# Shaping a minibinder for a Paenibacillus peroxiredoxin

The starting design was a helical minibinder of 80 residues, set against a peroxiredoxin family protein from Paenibacillus. All structures here were computed, and every verdict comes from a prediction about the interface, not from a measured affinity.

Target sequence: MLSDTNNKLKEHLREEVFSNWDGTKLKIVPQRFTAYFFITLHCVYCIDLIPYLNEIKQRYLDVDIVLLSSGSQEDHKEMVEYFHWDFPVIEMEKLEMHKHFDVTMHPYMIIVDAERIIHSSTVVYTAEDVLRMYEAHI

Starting binder: NNSFLEIFSFNFKDALKVLKEAVKDAENLSSFELKFLILKLEKMKEETEDEEEKAEIESLIRYLKEVLEEKEKKKEEEAQ

Predicted complex (target, then binder):
């Protein structure tokens, strides 16, 4: 079951081209440990995580971040500019998050290594939740 | 990473206290900062069972929404 999920994730990441917040198209195939975060911009439960994504990145410089977010392009632009994010912010509807990643809860995190093996797939609410998962699995 | 964002690391009571101080300067906040504060206050409203705190939080939310609406109105006038 988990290995089947890994195979689907490997294929999807390799084949899919995603829409970044700035309108460019890119692939998000991991080259090293990568945390994929799944949020929506009207999610009250996401509010305690979003402001700390840069701090998480700074504490683990060798772990990449990809943010997959449901919301308007304008809201994504404002968010990226306010927080000065330099990692991908992929515009994705919640239905697509469910379809391609089996993610239905938010905020959610999937940690993947360079071989696209899932090390953690769980709801996270705070930076402390994330850092605990990083310590446990990276 | 200014002091405004540090409120997200505080416990509930300390965060509410800091938010009440931040609201005093709400007119100097950007539209994004106002939207973000409103979301934080909405979450805090869900977390409290104290009716007095809930009413206070609702009052703060209403005020911030008025400030946001006025700020958005001015942006439209300047764009014309």
């Amino acid at each position: 079951m988990l290995s089947d999920t890994n195979n689907k994730l490997k294929e999807h990441l390799r084949e899919e081209v995603f829409s970044n917040w700035d309108g460019t198209k890119l692939k998000i195939v991991p080259q090293r440990f990568t945390a994929y975060f799944f949020i929506t911009l009207h999610c009250v439960y996401c509010i305690d995580l979003i402001p700390y994504l840069n701090e998480i990145k700074q504490r683990y410089l060798d772990v990449d971040i990809v943010l997959l977010s449901s919301g308007s392009q304008e809201d994504h632009k404002e968010m990226v500019e306010y927080f000065h994010w330099d990692f991908p912010v992929i515009e994705m509807e919640k239905l697509e998050m469910h379809k391609h990643f089996d993610v239905t809860m938010h905020p959610y995190m999937i940690i993947v290594d360079a071989e696209r093996i899932i090390h953690s797939s769980t709801v996270v609410y705070t930076a402390e939740d994330v850092l605990r998962m990083y310590e446990a699995h990276i | 990473n200014n002091s405004f964002l540090e409120i997200f690391s505080f416990n509930f009571k300390d965060a509410l206290k800091v938010l009440k101080e931040a609201v005093k300067d709400a007119e100097n906040l950007s539209s994004f900062e106002l939207k973000f504060l409103i979301l934080k206050l909405e979450k805090m409203k869900e977390e409290t069972e104290d009716e007095e705190e809930k009413a206070e939080i609702e009052s703060l939310i209403r005020y911030l929404k008025e400030v946001l609406e006025e700020k958005e109105k001015k942006k439209e006038e300047e764009a014309q």

The binder rested on its first and third helices. Its Phe4, Leu5, Phe32 and Glu33 gathered around the target's Tyr82, with Phe32 also reaching target Met79 and Phe83. Binder Phe8, Phe36 and Leu39 covered a hydrophobic patch around target Ile47, while binder Lys40 and Lys43 formed salt bridges with target Asp48. Each step mutated the best design so far, called the current lead.

## Around the target's Tyr82 and Glu78

The first step combined L5M, F8L and F32Q and gave a poorer predicted binder. In the starting design, Leu5 and Phe32 lay against target Tyr82 and Phe83, and Phe8 against target Ile47, Pro51 and Tyr52. The variant could not be placed reliably, so its contacts were unknown. Losing aromatic rings from hydrophobic sites may have hurt, but no single mutation could be blamed.

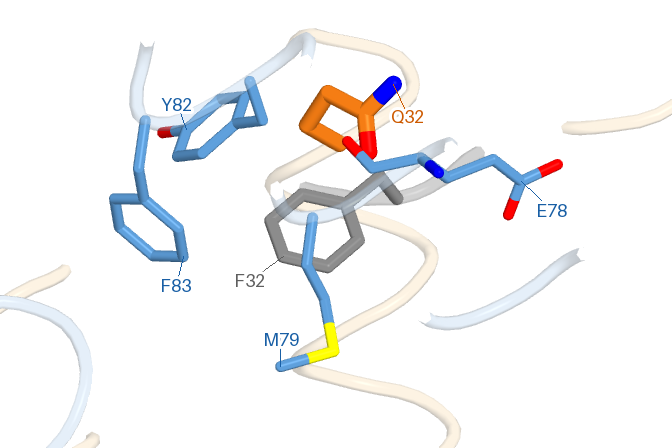
F32Q is shown with the old side chain in gray, the new one in orange, and target Glu78, Met79, Tyr82 and Phe83 in blue. Dashes in these pictures mark polar contacts in a single prediction; some don't hold up in repeat predictions, and the text doesn't count them.

N2D left predicted binding about the same. The binder's Asn2, in the loop before helix 1, only grazed target Tyr82, and the aspartate made no lasting contact. There seemed to be little to lose here, and the starting design stayed in the lead.

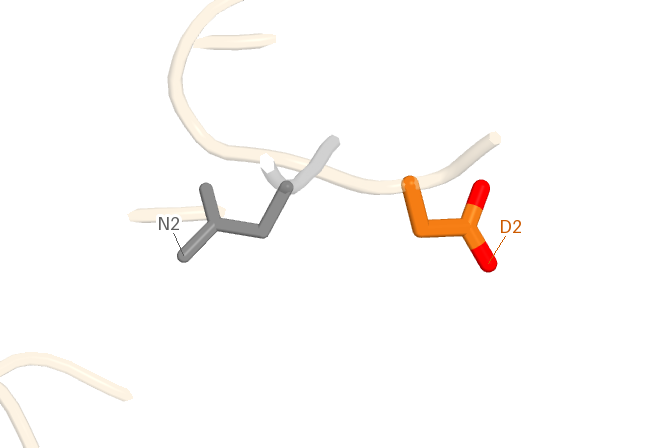
N2D is shown with the old binder laid onto the new pose and no target residue close enough to draw.

S30K produced a far better predicted binder and became the current lead. Ser30, in the loop before the binder's helix 3, had no stable contact with the target, whereas the lysine brushed target Glu78. The pose also shifted. Binder Ser31 gained a backbone hydrogen bond to Glu78, Phe32 reached target Asp75, and Phe4 met target Pro51. In exchange, binder Phe8 and Ser9 lost their packing and hydrogen bond with target Tyr52, and Phe36 left target Phe83. A positive charge near the acidic Asp75 and Glu78 plausibly favored this new seating, which may have mattered more than the lysine's own light contact.

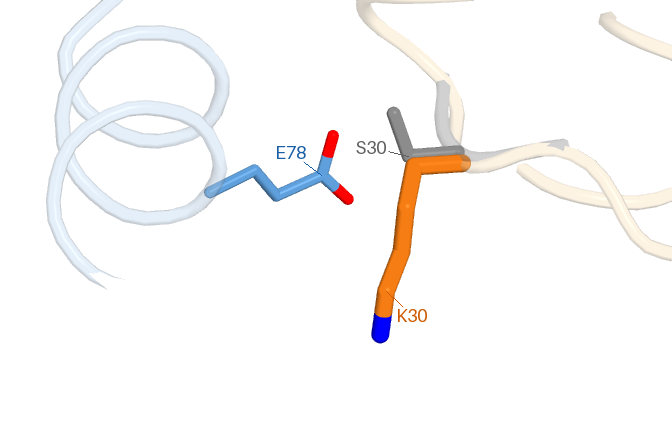
S30K is shown beside target Glu78, with the old binder laid onto the new pose.

## The face of helix 3 and the start of helix 1

With K40Y, the design became a poorer predicted binder. The binder's Lys40, on helix 3, had leaned on target Ile47 and paired with the charge of Asp48. Tyrosine lay against target Val44, Ile47 and Asp48 and hydrogen-bonded to the aspartate. The broader contact apparently did not make up for the salt bridge.

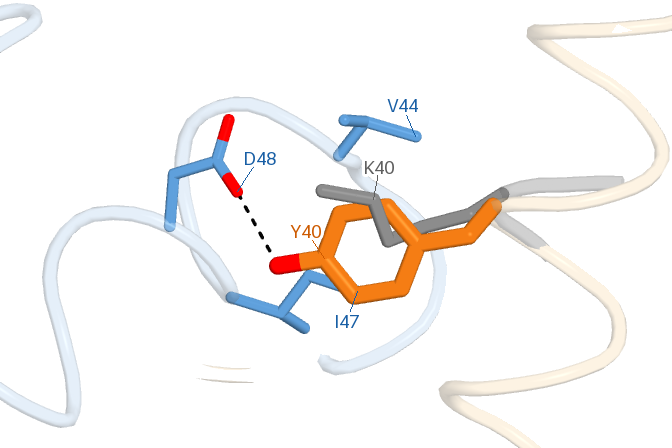
K40Y is shown with target Val44, Ile47 and Asp48.

Next came S3D, K30N and K40N together, and the result was a far poorer predicted binder. In the lead, Ser3 on helix 1 skimmed target Tyr82, Lys30 sat by target Glu78, and Lys40 bridged to target Asp48. No dependable pose emerged for the variant. Removing positive charges and adding a negative one probably suited this acidic surface badly, though the effects could not be separated.

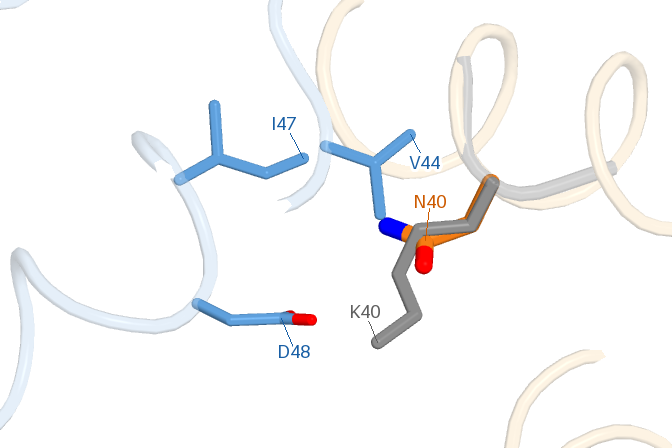
K40N is shown near target Val44, Ile47 and Asp48, with the variant laid onto the earlier design's pose.

F32M, on its own, made a far poorer predicted binder. Near the start of helix 3, the binder's Phe32 had nestled among target Asp75, Glu78, Met79, Tyr82 and Phe83, with a backbone hydrogen bond to Glu78. Methionine kept only the packing against Glu78 and Tyr82. Binder Ser31 also lost its hydrogen bond, and Lys35 and Phe4 came away from target Asp75 and Pro51, respectively. Contacts recovered by binder Phe36 and Lys43 did not compensate. A flexible hydrophobic chain seemed unable to stand in for the broad, flat ring.

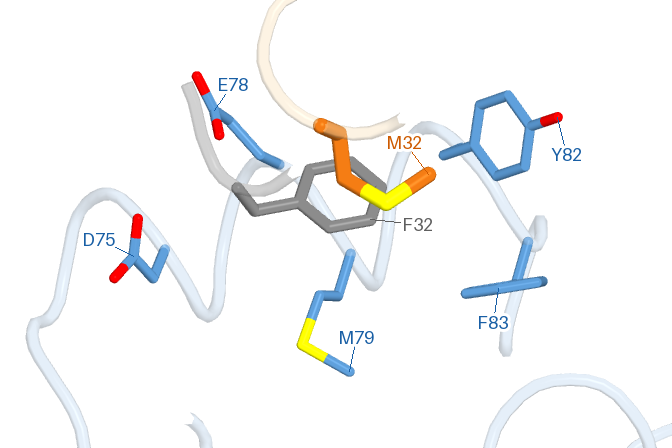
F32M is shown among target Asp75, Glu78, Met79, Tyr82 and Phe83.

The S3M variant was neither a better nor a poorer predicted binder, and it was not kept. The binder's Ser3 had only a glancing contact with target Tyr82, and the longer methionine found nothing on the target to settle against.

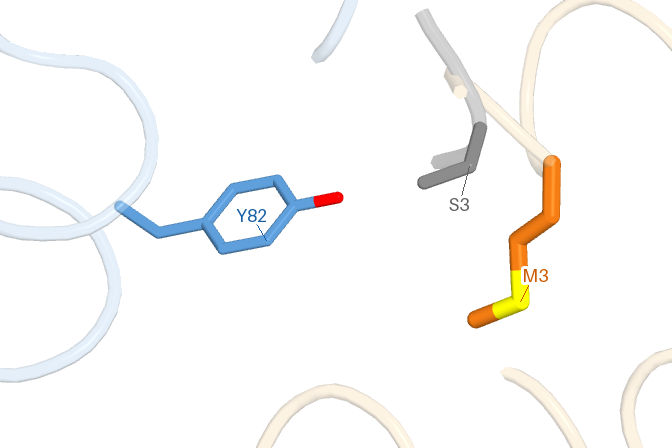
S3M is shown near target Tyr82.

E33Q yielded a better predicted binder and joined S30K in the current lead. Both glutamate and glutamine at this helix 3 position made only faint contact with target Tyr82. Elsewhere, binder Phe8 gained contact with target Asp48, and Phe4 lost target Pro51. These changes did not clearly explain the gain. One possibility is that removing a negative charge, while keeping the side chain's size, eased repulsion from the acidic site.

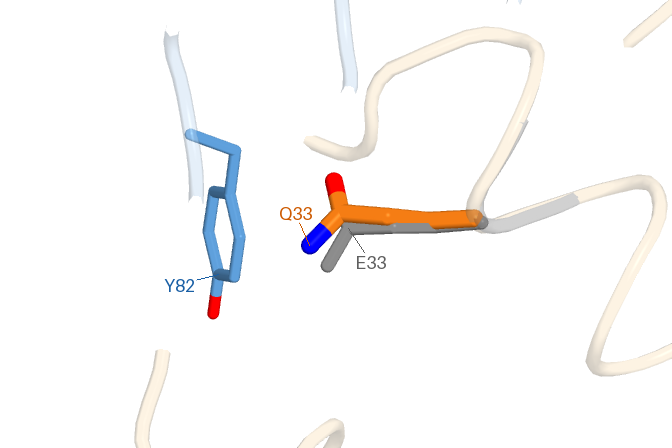
E33Q is shown beside target Tyr82.

F32H resulted in a far poorer predicted binder. The binder's phenylalanine had filled the site between target Asp75 and Phe83, while the histidine variant had no trustworthy pose. Histidine is aromatic but smaller and more polar. Taken with the methionine result, this suggested that the site needed a ring that was both large and hydrophobic.

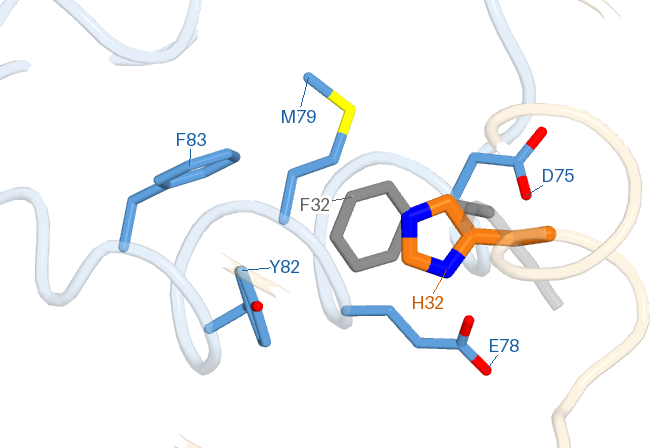
F32H is shown with target Asp75, Glu78, Met79, Tyr82 and Phe83.

## Along helix 3, by the target's His42, Asp48 and Glu78

A poorer predicted binder came from L39T. Midway along helix 3, the binder's Leu39 had covered target His42, Cys43, Val44 and Ile47, but threonine reached only His42 and Ile47. The shorter side chain probably left too much of this patch uncovered, and threonine is also less suited to a helix.

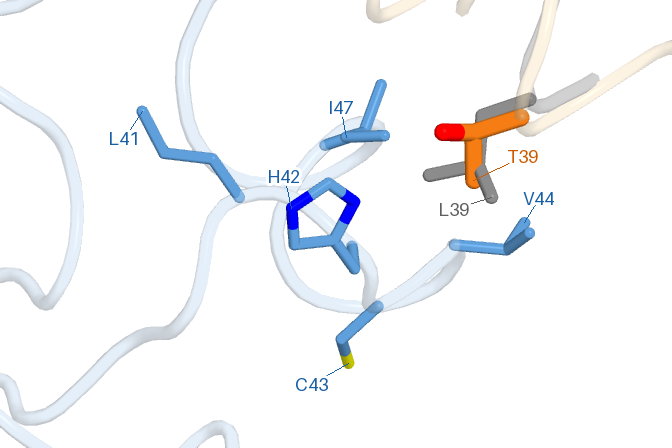
L39T is shown with target Leu41, His42, Cys43, Val44 and Ile47.

S31G made no real difference to predicted binding, and the lead kept its serine. At the start of the binder's helix 3, both residues formed the backbone hydrogen bond to target Glu78. That bond did not need a side chain, which likely explained the tolerance.

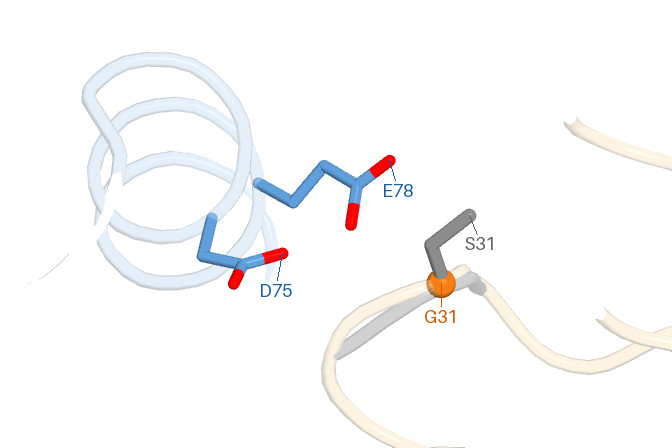
S31G is shown beside target Asp75 and Glu78.

L39R gave a comparable predicted binder and was not carried forward. Arginine lost the leucine's contact with target Cys43 but kept His42, Val44 and Ile47, and it hydrogen-bonded to the His42 backbone. Binder Gln33 also gained a hydrogen bond to target Tyr82. Unlike threonine, arginine has a long aliphatic stem, which may have done much of leucine's job.

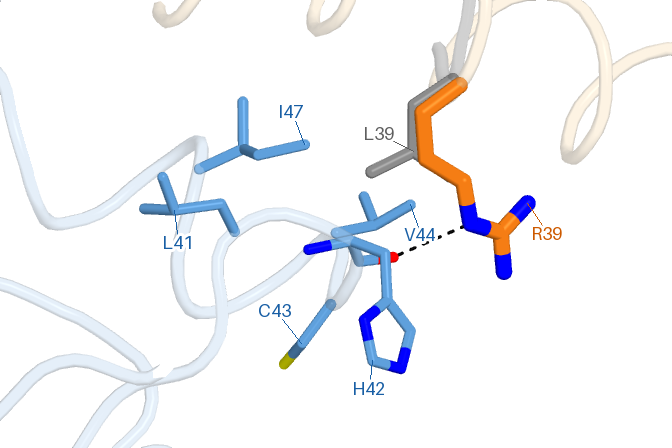
L39R is shown with target Leu41, His42, Cys43, Val44 and Ile47.

After S31Y, the design was a poorer predicted binder. Tyrosine preserved the backbone hydrogen bond to target Glu78, but Lys75 on the binder's helix 4 lost its salt bridge to that glutamate. New contacts from binder Leu5 to target Pro51 and from Gln33 to target Tyr82 did not rescue it. The large ring may have disturbed the arrangement around Glu78.

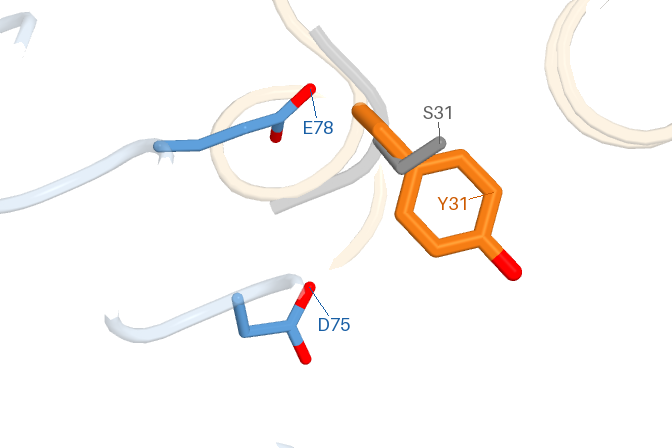
S31Y is shown beside target Asp75 and Glu78.

K40F led to a far poorer predicted binder. The lysine's salt bridge to target Asp48 and its contact with Ile47 both vanished, leaving phenylalanine against target Val44 alone. Binder Phe8 also lost target Pro51, although Gln33 gained a hydrogen bond to target Tyr82. Tyrosine, tried on an earlier lead, had still hydrogen-bonded to Asp48 and cost less, suggesting that this aspartate needed a polar partner, ideally a charged one.

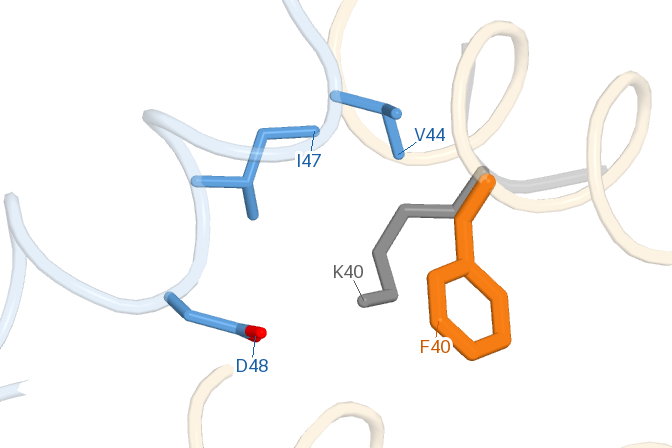
K40F is shown with target Val44, Ile47 and Asp48.

## The binder's body and the rim of the interface

Together, M44L, D50S and E76A made a better predicted binder, and all three entered the current lead. They lay in the binder's helix 3, the following loop and helix 4, and none held a contact with the target before or after. Binder Asn2 did gain a hydrogen bond to target Tyr82. Reduced negative charge or altered internal packing might have helped, but the contacts did not settle the cause, and no mutation was tested alone.

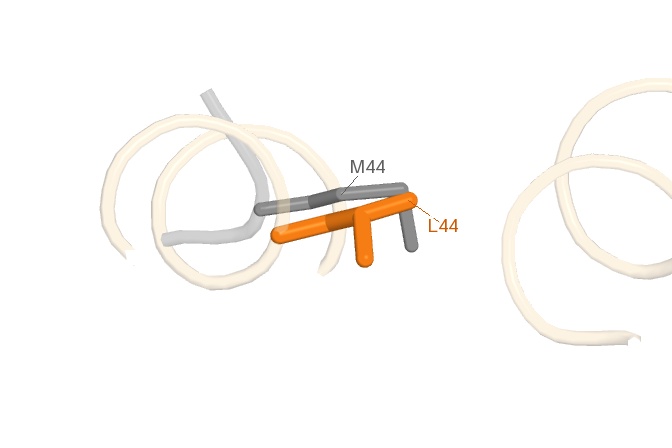
M44L is shown with no target residue close enough to draw.

S31I gave about as good a predicted binder as the lead, which stayed unchanged. Isoleucine kept the backbone hydrogen bond to target Glu78, as serine and glycine had. The position thus seemed to accept moderate bulk, even though tyrosine had fared worse.

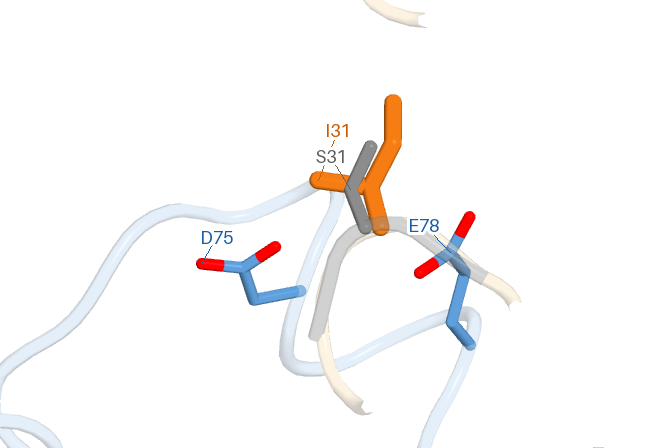
S31I is shown beside target Asp75 and Glu78.

Predicted binding held steady with Y63K, which was not adopted. Neither tyrosine nor lysine at this position on the binder's helix 4 engaged the target. Adding positive charge away from the interface was evidently not enough to help.

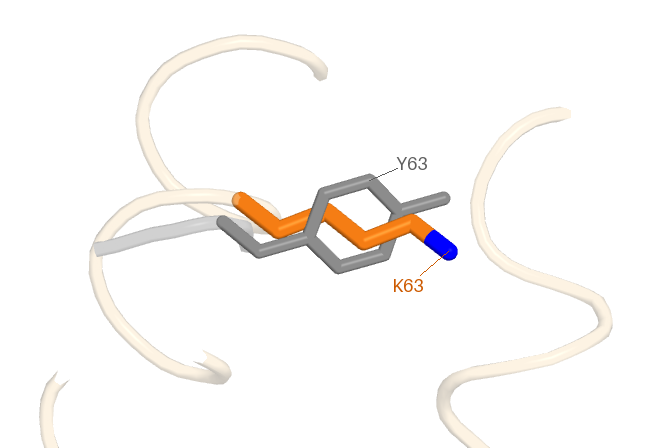
Y63K is shown with no target residue near enough to draw.

S9A also produced a similar predicted binder and was left out. In the loop after the binder's helix 1, serine and alanine each just brushed target Tyr52, so the hydroxyl appeared to contribute little.

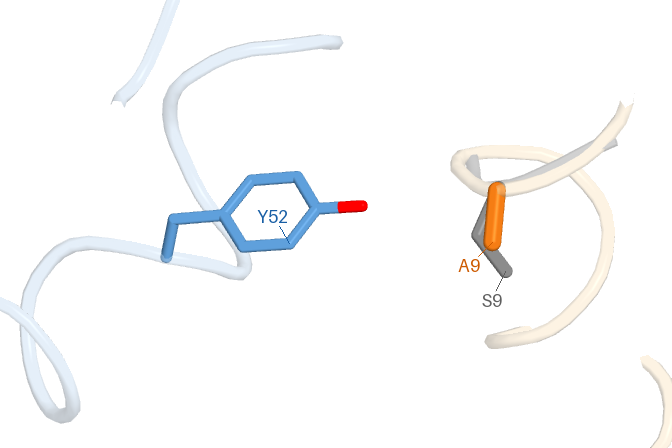
S9A is shown near target Tyr52.

## What the target wants from a binder

The best design carried S30K, E33Q, M44L, D50S and E76A. It was a far better predicted binder than the starting design, with a confidently modelled interface.

Final binder: NNSFLEIFSFNFKDALKVLKEAVKDAENLKSFQLKFLILKLEKLKEETESEEEKAEIESLIRYLKEVLEEKEKKKAEEAQ

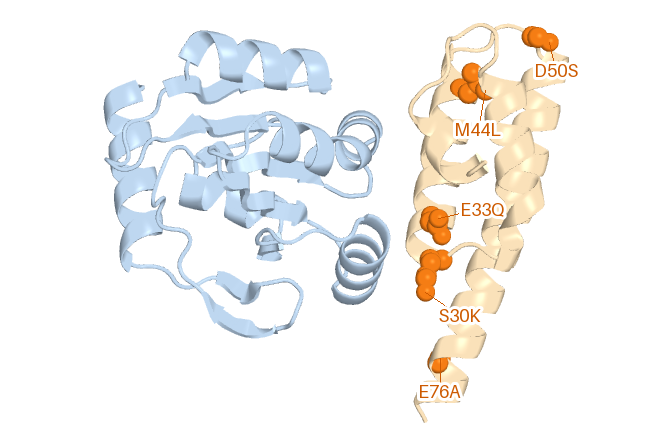
The whole final complex is shown with the target in pale blue, the binder in pale orange, and side chains that differ from the start as orange spheres.

The predictions favored an interface carried by the binder's helix 3. Position 32 did best with phenylalanine, set against target Met79, Tyr82 and Phe83, and position 40 with lysine, paired with target Asp48. Position 39 seemed to need enough reach to cover target His42, Val44 and Ile47, which leucine or arginine supplied. Binder Phe8 and Phe36 completed the hydrophobic cover around Ile47, though neither was tested alone.

Around that core, the predictions favored charges that complemented the acidic site: lysine at binder position 30 and neutral glutamine in place of glutamate at 33. In the final model, binder Lys35 and Lys75 also paired with target Asp75 and Glu78. Binder position 31 worked through its backbone and accepted small or medium side chains, while positions 2, 3, 9 and 63 tolerated the single mutations tried.

The changes to avoid in the binder, by these predictions, were a flexible or polar replacement for Phe32, an aromatic ring in place of Lys40, a short side chain at 39 and a large ring at 31.